Side-chain changes in a minibinder against a PadR family regulator

The starting design was an 85-residue helical minibinder that sat with four helices touching its target, the transcription regulator PadR N-terminal domain-containing protein. All structures and outcomes here were computed rather than measured, so every effect on binding is a prediction.

Target sequence: MDDLTEMLKGTLEGCVLEIIGSEEIYGYAITRRLNELGFVDVIEGTVYTILLRLEKNGLVQVTKRPSEVGPPRKFYALNDAGRAELATFWAKWEYISSRINKLREGGE

Starting binder sequence: GDEDAAFDDLLSDDDDELFAPFFEYLINLGLTDTTSPASIRAARRIARRISAYMGNPDPTDAQVTAFTNFLLRRMRRYLARRAAQ

Modelled complex:
């Protein structure tokens, strides 16, 4: 799916926001969810980079929970700014997709 | 493989700055040759720690290797920009 990479540019962050918005979750689980959806070339490094950016931009809350092995796990949830950004992403996606679909439908 | 380069397009050069504390740590240790065994071992330790933060505290060798290679690729880009200053 080489062409999908160009179309995914700028949308992968929205996918991550959606996953976080549905449940408090940790990064490895996010990566697995994306791979299961068919984004099999998305690796943990890419997801971790996105999560760092979301944290820097103040869009997520991070909670550290104890682990039996090694350092605590980081769990992510959207704060109000993150929920607003997710809503903006879906509004933009709906606008673009509806316009493209109108072209394909050609008018009746 | 070819797939490694495909997903670099999803990240910008500015995203490498998010890793600056890790890369500057390696630079301060003199570990600027990303092909050296010492640099690879150090990047591998960082990859394991980040994997634990992500909720994967016992990653497979393949997972650690993939993340290590990701970090070394981003470090090479970081070093190239640093040298161009």
């Amino acid at each position: 799916m080489d062409d999908l990479t160009e179309m995914l540019k700028g949308t992968l962050e929205g996918c991550v926001l959606e996953i976080i918005g549905s449940e408090e979750i940790y990064g490895y689980a996010i990566t697995r969810r994306l791979n299961e959806l068919g984004f099999v070339d998305v690796i943990e490094g890419t997801v971790y980079t996105i999560l760092l950016r979301l944290e820097k931009n103040g869009l997520v809350q991070v909670t550290k929970r104890p682990s039996e092995v090694g350092p605590p796990r980081k769990f992510y949830a959207l704060n109000d700014a993150g929920r607003a950004e997710l809503a903006t992403f879906w509004a933009k996606w709906e606008y673009i997709s509806s316009r493209i679909n109108k072209l394909r439908e050609g008018g009746e | 493989g070819d797939e490694d380069a495909a997903f670099d397009d999803l990240l910008s050069d500015d995203d490498d700055e998010l890793f600056a504390p890790f890369f500057e740590y390696l630079i301060n240790l003199g570990l600027t040759d990303t092909t050296s065994p010492a640099s690879i071992r150090a990047a591998r330790r960082i990859a394991r720690r980040i994997s634990a933060y992500m909720g994967n505290p016992d990653p497979t060798d393949a997972q650690v290797t993939a993340f290590t290679n990701f970090l070394l690729r981003r470090m090479r880009r970081y070093l190239a920009r640093r040298a161009a200053q």

The binder gathered around the target helix that carries Gly45, Tyr48, Thr49 and Arg53. From one side, binder Leu11, Leu18 and Phe19 lay against this helix, and binder Asp15 formed a salt bridge with target Arg53. Binder Phe67 and Phe70 covered its beginning, around target Gly45. Binder Met54 reached in among target Gly27, Glu44, Val47 and Tyr48, while the main chain of binder Tyr53 and Met54 hydrogen-bonded to the target's backbone. Each candidate was made from the best design so far, the baseline, and judged against it.

For Phe70Leu, in the binder's fourth helix, the predicted call was better. The phenylalanine had rested on target Ile43, Gly45 and Thr46, and leucine kept Ile43 and Gly45. Elsewhere, binder Asn56 met target Glu44, and binder Tyr53 stopped packing against target Lys74. The smaller side chain may have let the binder settle a little differently, though the contacts gave no clear reason for the gain. Leu70 went into the baseline.

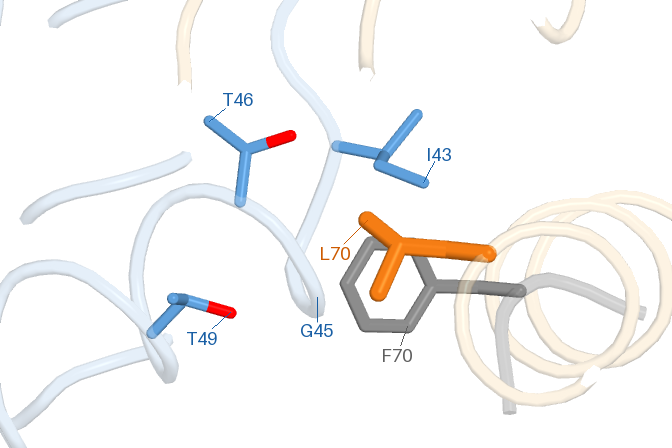
Phe70Leu, with the old side chain in gray, the new one in orange, and target Ile43, Gly45, Thr46 and Thr49 in blue. Only one of the repeated predictions is pictured each time, with dashes for its possible hydrogen bonds; the text follows the consensus of the predictions, so the two can differ.

With Phe7Val, in the first helix, the binder was predicted to hold the target about as tightly as the baseline did. The ring had touched target Asp41 and Val42, whereas valine reached only Asp41. The contact with Val42 was apparently worth little, and the baseline kept Phe7.

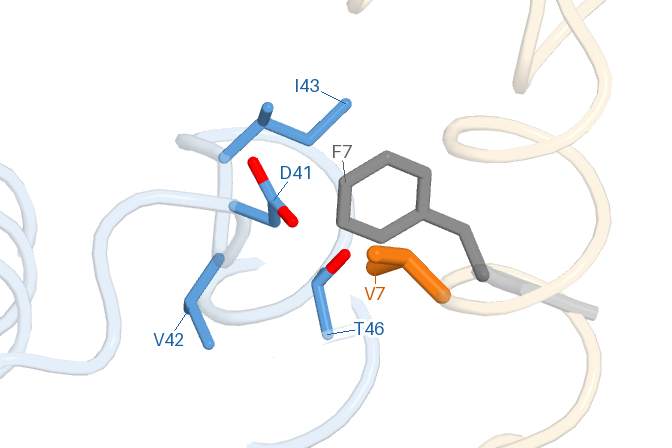
Phe7Val beside target Asp41, Val42, Ile43 and Thr46.

Against the baseline, Asp15Gln was predicted to make a poorer binder. From the second helix, the aspartate had leaned on target Thr49 and paired with target Arg53. Glutamine kept only Thr49, and binder Phe67 also came away from target Tyr48. An amide can form hydrogen bonds but offers no negative charge to an arginine, so the lost salt bridge was the likeliest cost. Asp15 stayed.

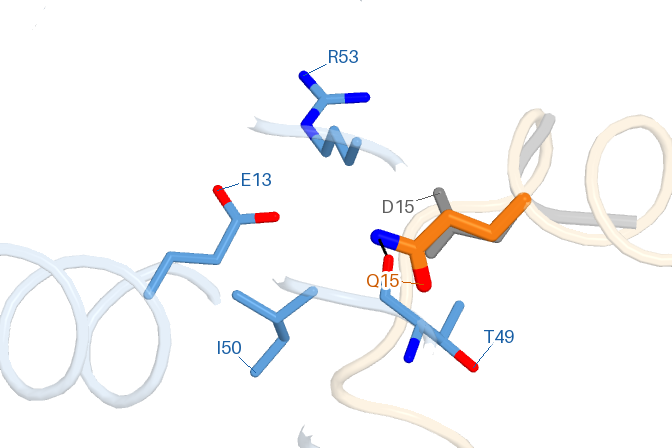
Asp15Gln with target Glu13, Thr49, Ile50 and Arg53.

The Phe67Gln mutation, in the fourth helix, reduced the modeled affinity. The phenylalanine had spanned target Glu44, Gly45 and Tyr48, while glutamine contacted only Glu44, to which it made a hydrogen bond. Binder Met54 also picked up target Leu51. A glycine leaves a flat patch on a helix that a ring covers well, and a hydrogen bond competing with water probably could not repay the loss of that cover. Phe67 was retained.

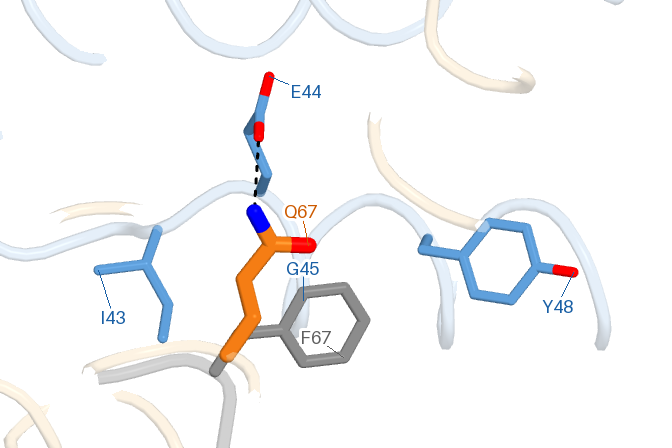
Phe67Gln near target Ile43, Glu44, Gly45 and Tyr48.

The next candidate carried Met54Arg, and the computed verdict was a severely impaired binder. At the end of the third helix, methionine had nestled among target Gly27, Glu44, Val47 and Tyr48, with its backbone bonded to target Tyr28. The arginine variant could not be placed reliably on the target, so there were no new contacts to read. Presumably this largely nonpolar recess could not accommodate a long, charged side chain. The mutation was dropped.

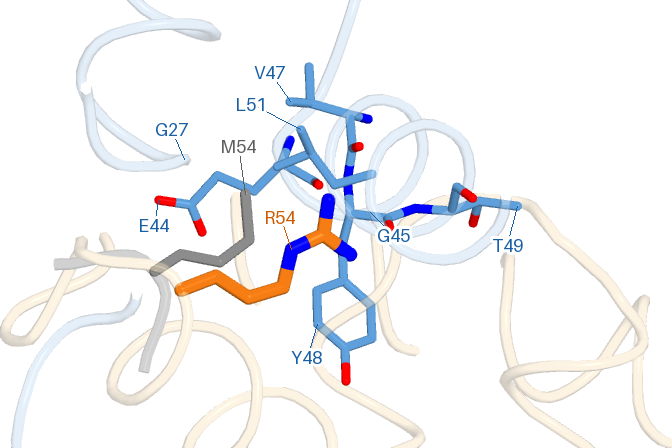
Met54Arg overlaid on the baseline pose, among target residues including Gly27, Glu44, Val47 and Tyr48.

For Met54His, the prediction was no real difference. Histidine kept target Gly27 and Tyr48, gave up Glu44 and Val47, and both touched and hydrogen-bonded to target Tyr76. Its backbone bonded to target Gly27 as well as Tyr28. Binder Gln63 gained a hydrogen bond to target Glu44, while binder Phe19 lost target Tyr48. The recess thus seemed to accept a compact, mostly uncharged ring whose polar atoms found a partner. Met54 remained in the baseline.

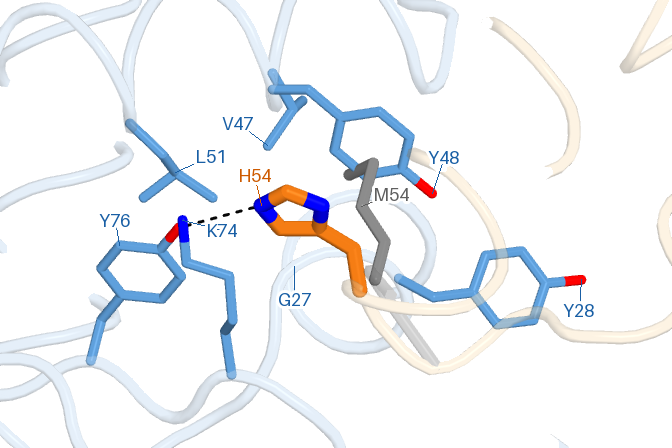
Met54His with target residues including Gly27, Tyr28, Tyr48 and Tyr76.

With Ala52Ser and Met54Tyr together, both in the third helix, the binder was expected to bind more loosely. Serine touched target Pro71 just as alanine had. Tyrosine made backbone bonds to target Gly27 and Tyr28 and lay against Gly27, Tyr48 and Leu51, but no longer against Glu44 or Val47. The large, rigid ring may have fitted less well than methionine, although neither mutation was tested alone and the loss could not be assigned. Neither was kept.

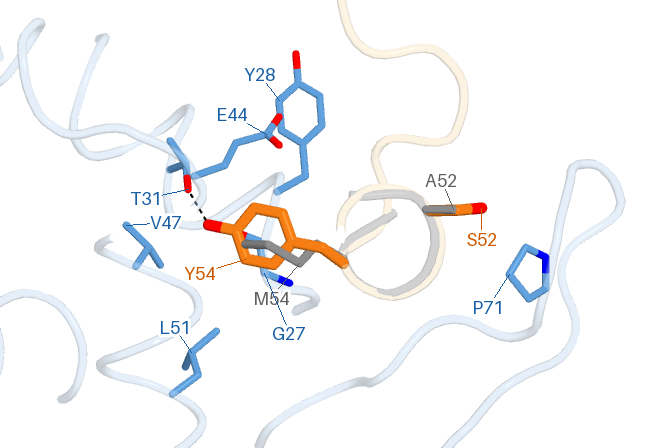
Met54Tyr and Ala52Ser with target residues including Gly27, Tyr28, Leu51 and Pro71.

Relative to the baseline, Ser51Lys was predicted to leave the binder weaker. This third-helix serine had hydrogen-bonded to target Glu44. Lysine lay along the same glutamate and formed a salt bridge, while binder Tyr53 lost its contact with target Pro71. A charge pair looks attractive, but ordering and partly desolvating a flexible lysine may have cost more than it returned. The serine stayed.

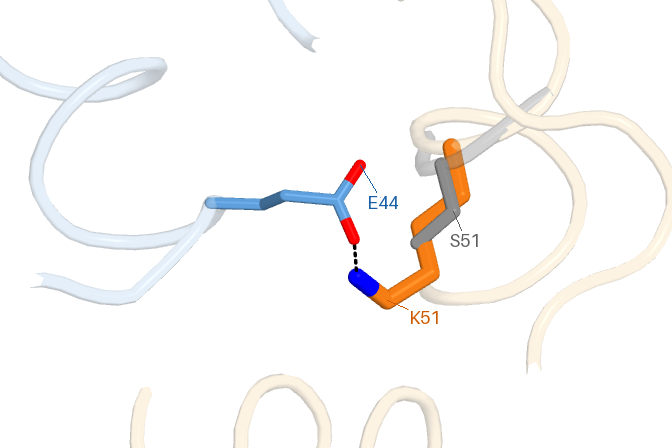
Ser51Lys next to target Glu44.

The Gly55Leu mutation sharply reduced predicted affinity. The glycine, in the loop after the third helix, had only grazed target Tyr26, Tyr28 and Arg73, and with leucine no trustworthy bound arrangement emerged. Glycines at helix ends often adopt backbone angles that other residues resist, so leucine may have distorted the turn beside binder Met54, or simply lacked room. Gly55 was retained.

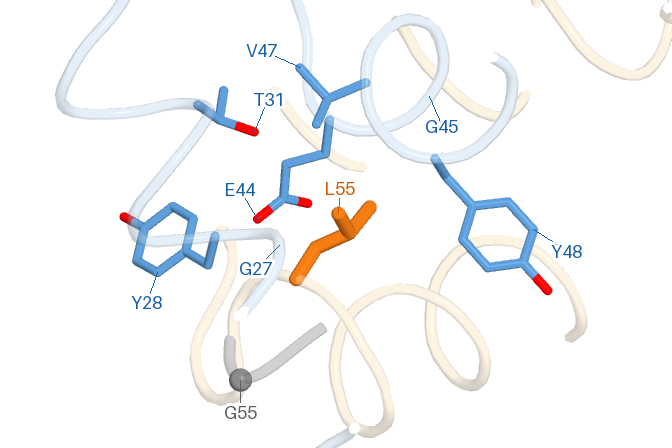
Gly55Leu overlaid on the baseline pose, with target residues including Gly27, Tyr28, Thr31 and Glu44.

On Phe22His, in the second helix, the modeled verdict was an improved binder. Both rings made only glancing contact with target Tyr48, and the change elsewhere was that binder Leu11 reached target Ile50. A more polar ring might suit a position near a tyrosine hydroxyl, but these contacts did not really explain the gain. His22 was carried forward.

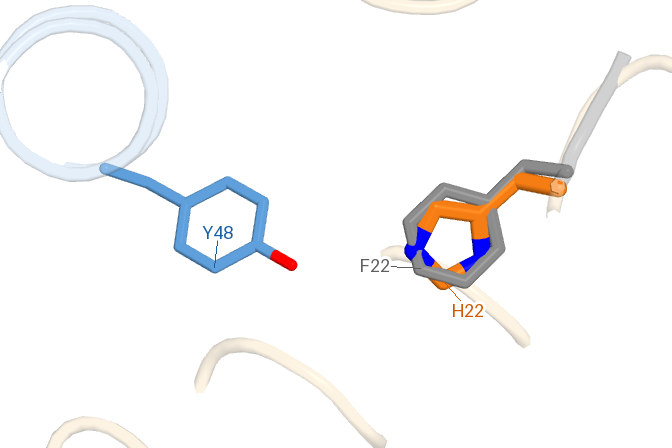
Phe22His next to target Tyr48.

For Asp15Ile combined with Leu70Ala, the predicted call was far worse. Isoleucine touched target Thr49 and Arg53 but could not make the salt bridge, and alanine lost target Gly45 and scarcely reached Ile43. Binder Ser12 and Asp14 took up polar contacts with target Arg53. However, binder Phe19 and Phe67 left target Leu52 and Tyr48, respectively, and binder Tyr53 lost its backbone bond to target Lys74. Removing a charge pair and nonpolar bulk together probably loosened the interface broadly, with each mutation's share unknown. Both were discarded.

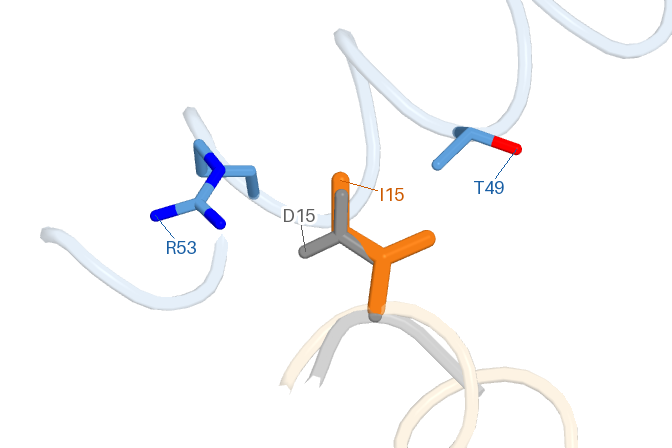
Asp15Ile with target Thr49 and Arg53.

With Phe7Gly, the binder was predicted to bind much like the baseline. The ring's contacts with target Leu8, Asp41 and Val42 gave way to a backbone hydrogen bond with Asp41. Binder Leu10 gained target Leu12 and Thr46, while binder Phe19 lost target Leu52. Either the rearrangement compensated or the ring had contributed little. The baseline did not change.

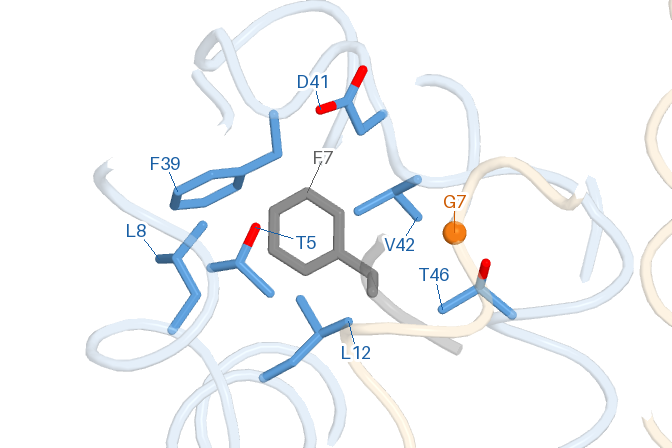
Phe7Gly among target residues including Leu8, Leu12, Asp41 and Val42.

Against the baseline, Tyr53Glu was predicted to make a better binder. This third-helix tyrosine had rested on target Pro71. Glutamate gave that up but preserved the backbone hydrogen bond to target Lys74. A negative charge plausibly suited the target strand bearing Arg73 and Lys74, although no salt bridge appeared to support that reading. Glu53 joined the baseline.

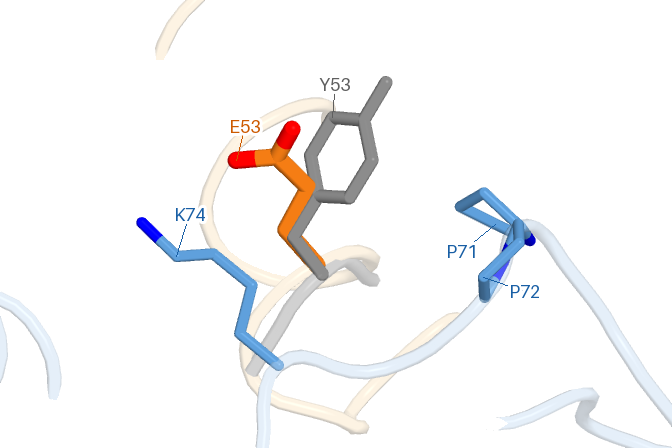
Tyr53Glu beside target Pro71, Pro72 and Lys74.

The Phe19Tyr mutation, in the second helix, was roughly neutral for computed affinity. The ring still lay against target Tyr48, Thr49 and Leu52, and the tyrosine added hydrogen bonds to target Thr49 and the backbone of Gly45. Meanwhile, binder Gln63 lost its bond to target Tyr28. A hydroxyl must shed water to enter an interface, so the new bonds may only have broken even. The tyrosine was not adopted.

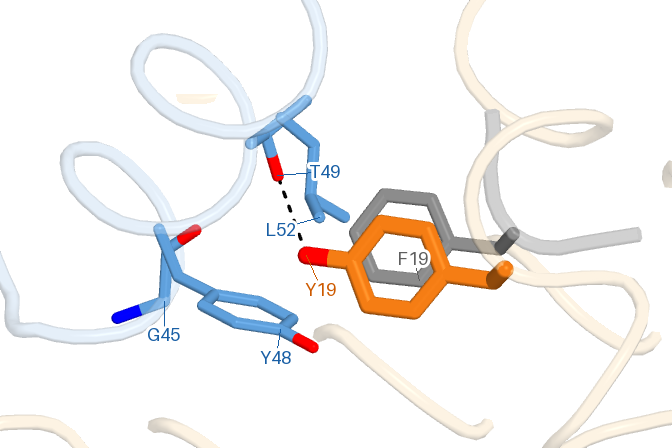
Phe19Tyr with target Gly45, Tyr48, Thr49 and Leu52.

Phe7Gly came up again, now alongside binder Glu53, and the predicted verdict was an equivalent binder. Here the phenylalanine had contacted only target Asp41, and glycine merely brushed target Asp41 and Thr46. No compensating bond appeared this time, which strengthened the inference that the ring was dispensable. The baseline stood.

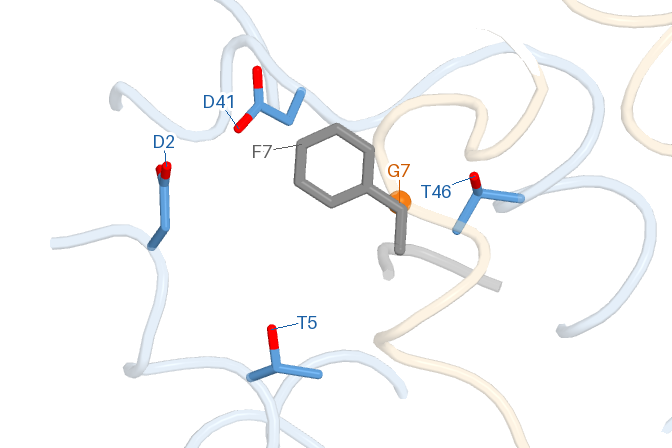
Phe7Gly near target Asp2, Thr5, Asp41 and Thr46.

For Phe19Leu with Ala47Val, the computed call was better. Leucine kept target Tyr48 but released Thr49 and Leu52, and binder position 47, in the third helix, had no persistent target contact with either side chain. Binder Leu11 also lost target Ile50, and binder Gln63 its bond to target Tyr28. These losses did not explain an improvement. Packing within the binder may have benefited, but neither mutation could be credited alone. Both entered the baseline.

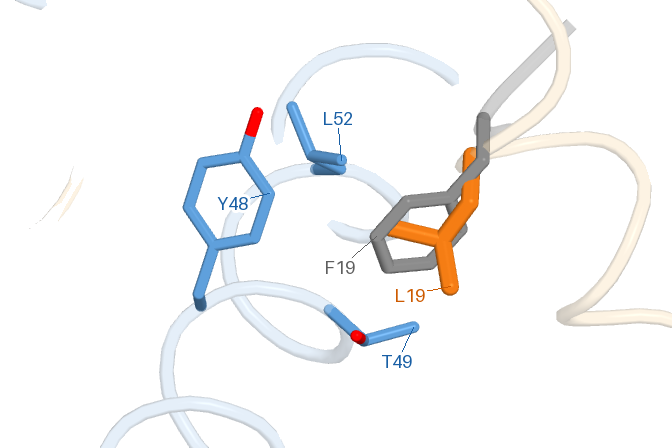
Phe19Leu with target Tyr48, Thr49 and Leu52.

With Phe7Ile and Leu18Ile, the binder was expected to bind about as well as the baseline. Binder Phe7 had touched target Ile43, whereas Ile7 found no lasting partner. In the second helix, Ile18 kept target Leu52 and Arg53 and exchanged Lys56 for Thr49. That looked like an even trade beside another harmless change at position 7, though opposing effects could have canceled. Neither was carried forward.

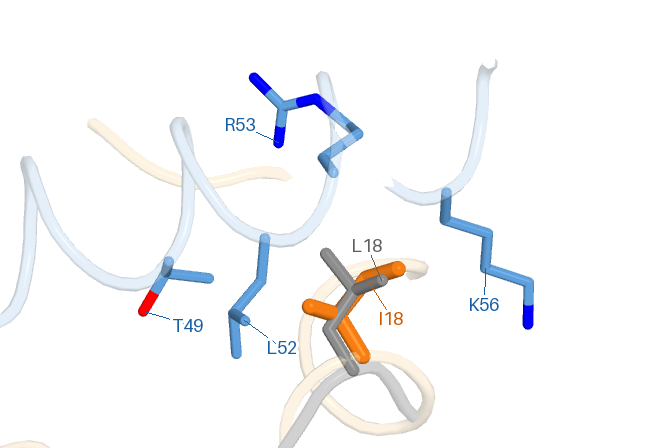
Leu18Ile beside target Thr49, Leu52, Arg53 and Lys56.

Against the baseline, Leu70Phe, which restored the starting residue, was predicted to leave binding essentially unchanged. The ring regained target Thr46 alongside Ile43 and Gly45. Binder Gln63 recovered its bond to target Tyr28, and binder Asn56 lost target Glu44. Leucine's earlier advantage therefore seemed to depend on the surrounding sequence. Leu70 stayed.

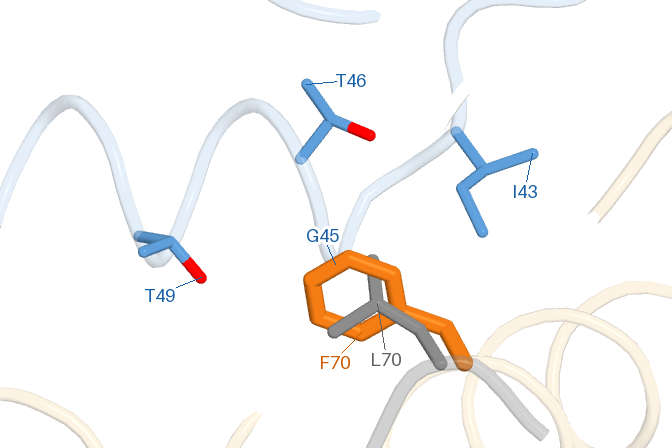
Leu70Phe with target Ile43, Gly45, Thr46 and Thr49.

The best design overall carried Phe19Leu, Phe22His, Ala47Val, Tyr53Glu and Phe70Leu. It was predicted to bind far better than the start, and its interface was modeled with confidence.

Final binder sequence: GDEDAAFDDLLSDDDDELLAPHFEYLINLGLTDTTSPASIRAARRIVRRISAEMGNPDPTDAQVTAFTNLLLRRMRRYLARRAAQ

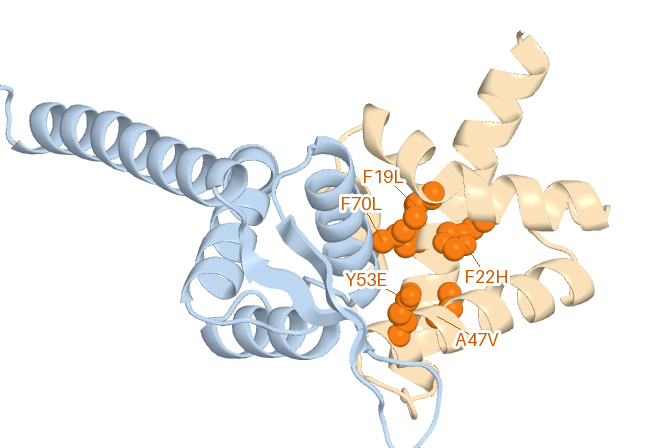
The whole final complex, with the target in pale blue, the binder in pale orange, and side chains that differ from the start as orange spheres.

Taken together, the predictions favored nonpolar cover along the target from Ile43 to Leu52, with polar partners at its edges. At binder position 67, phenylalanine across target Gly45 and Tyr48 was preferred to glutamine. Position 70 took leucine or, in the final setting, phenylalanine. Binder Leu11, Leu18, Leu19 and Ile50 completed the cover, with Leu19 tested only alongside Val47. Around it, the models favored binder Asp15 opposite target Arg53, a small hydrogen-bonding Ser51 at target Glu44, an acidic Glu53 by target Lys74, and His22, which hydrogen-bonded to target Tyr48 in the final complex.

The end of the binder's third helix, with its backbone bonds to target Gly27, Tyr28 and Lys74, appeared especially sensitive. There the predictions favored methionine or histidine at position 54, followed by glycine at 55. They argued strongly against arginine at 54, leucine at 55, and stripping the charge from 15 together with the bulk from 70. They also went against lysine at 51 and the pairing of Ser52 with Tyr54. Binder position 7 tolerated everything tried, and an added hydrogen bond or salt bridge was not in itself enough to improve predicted binding.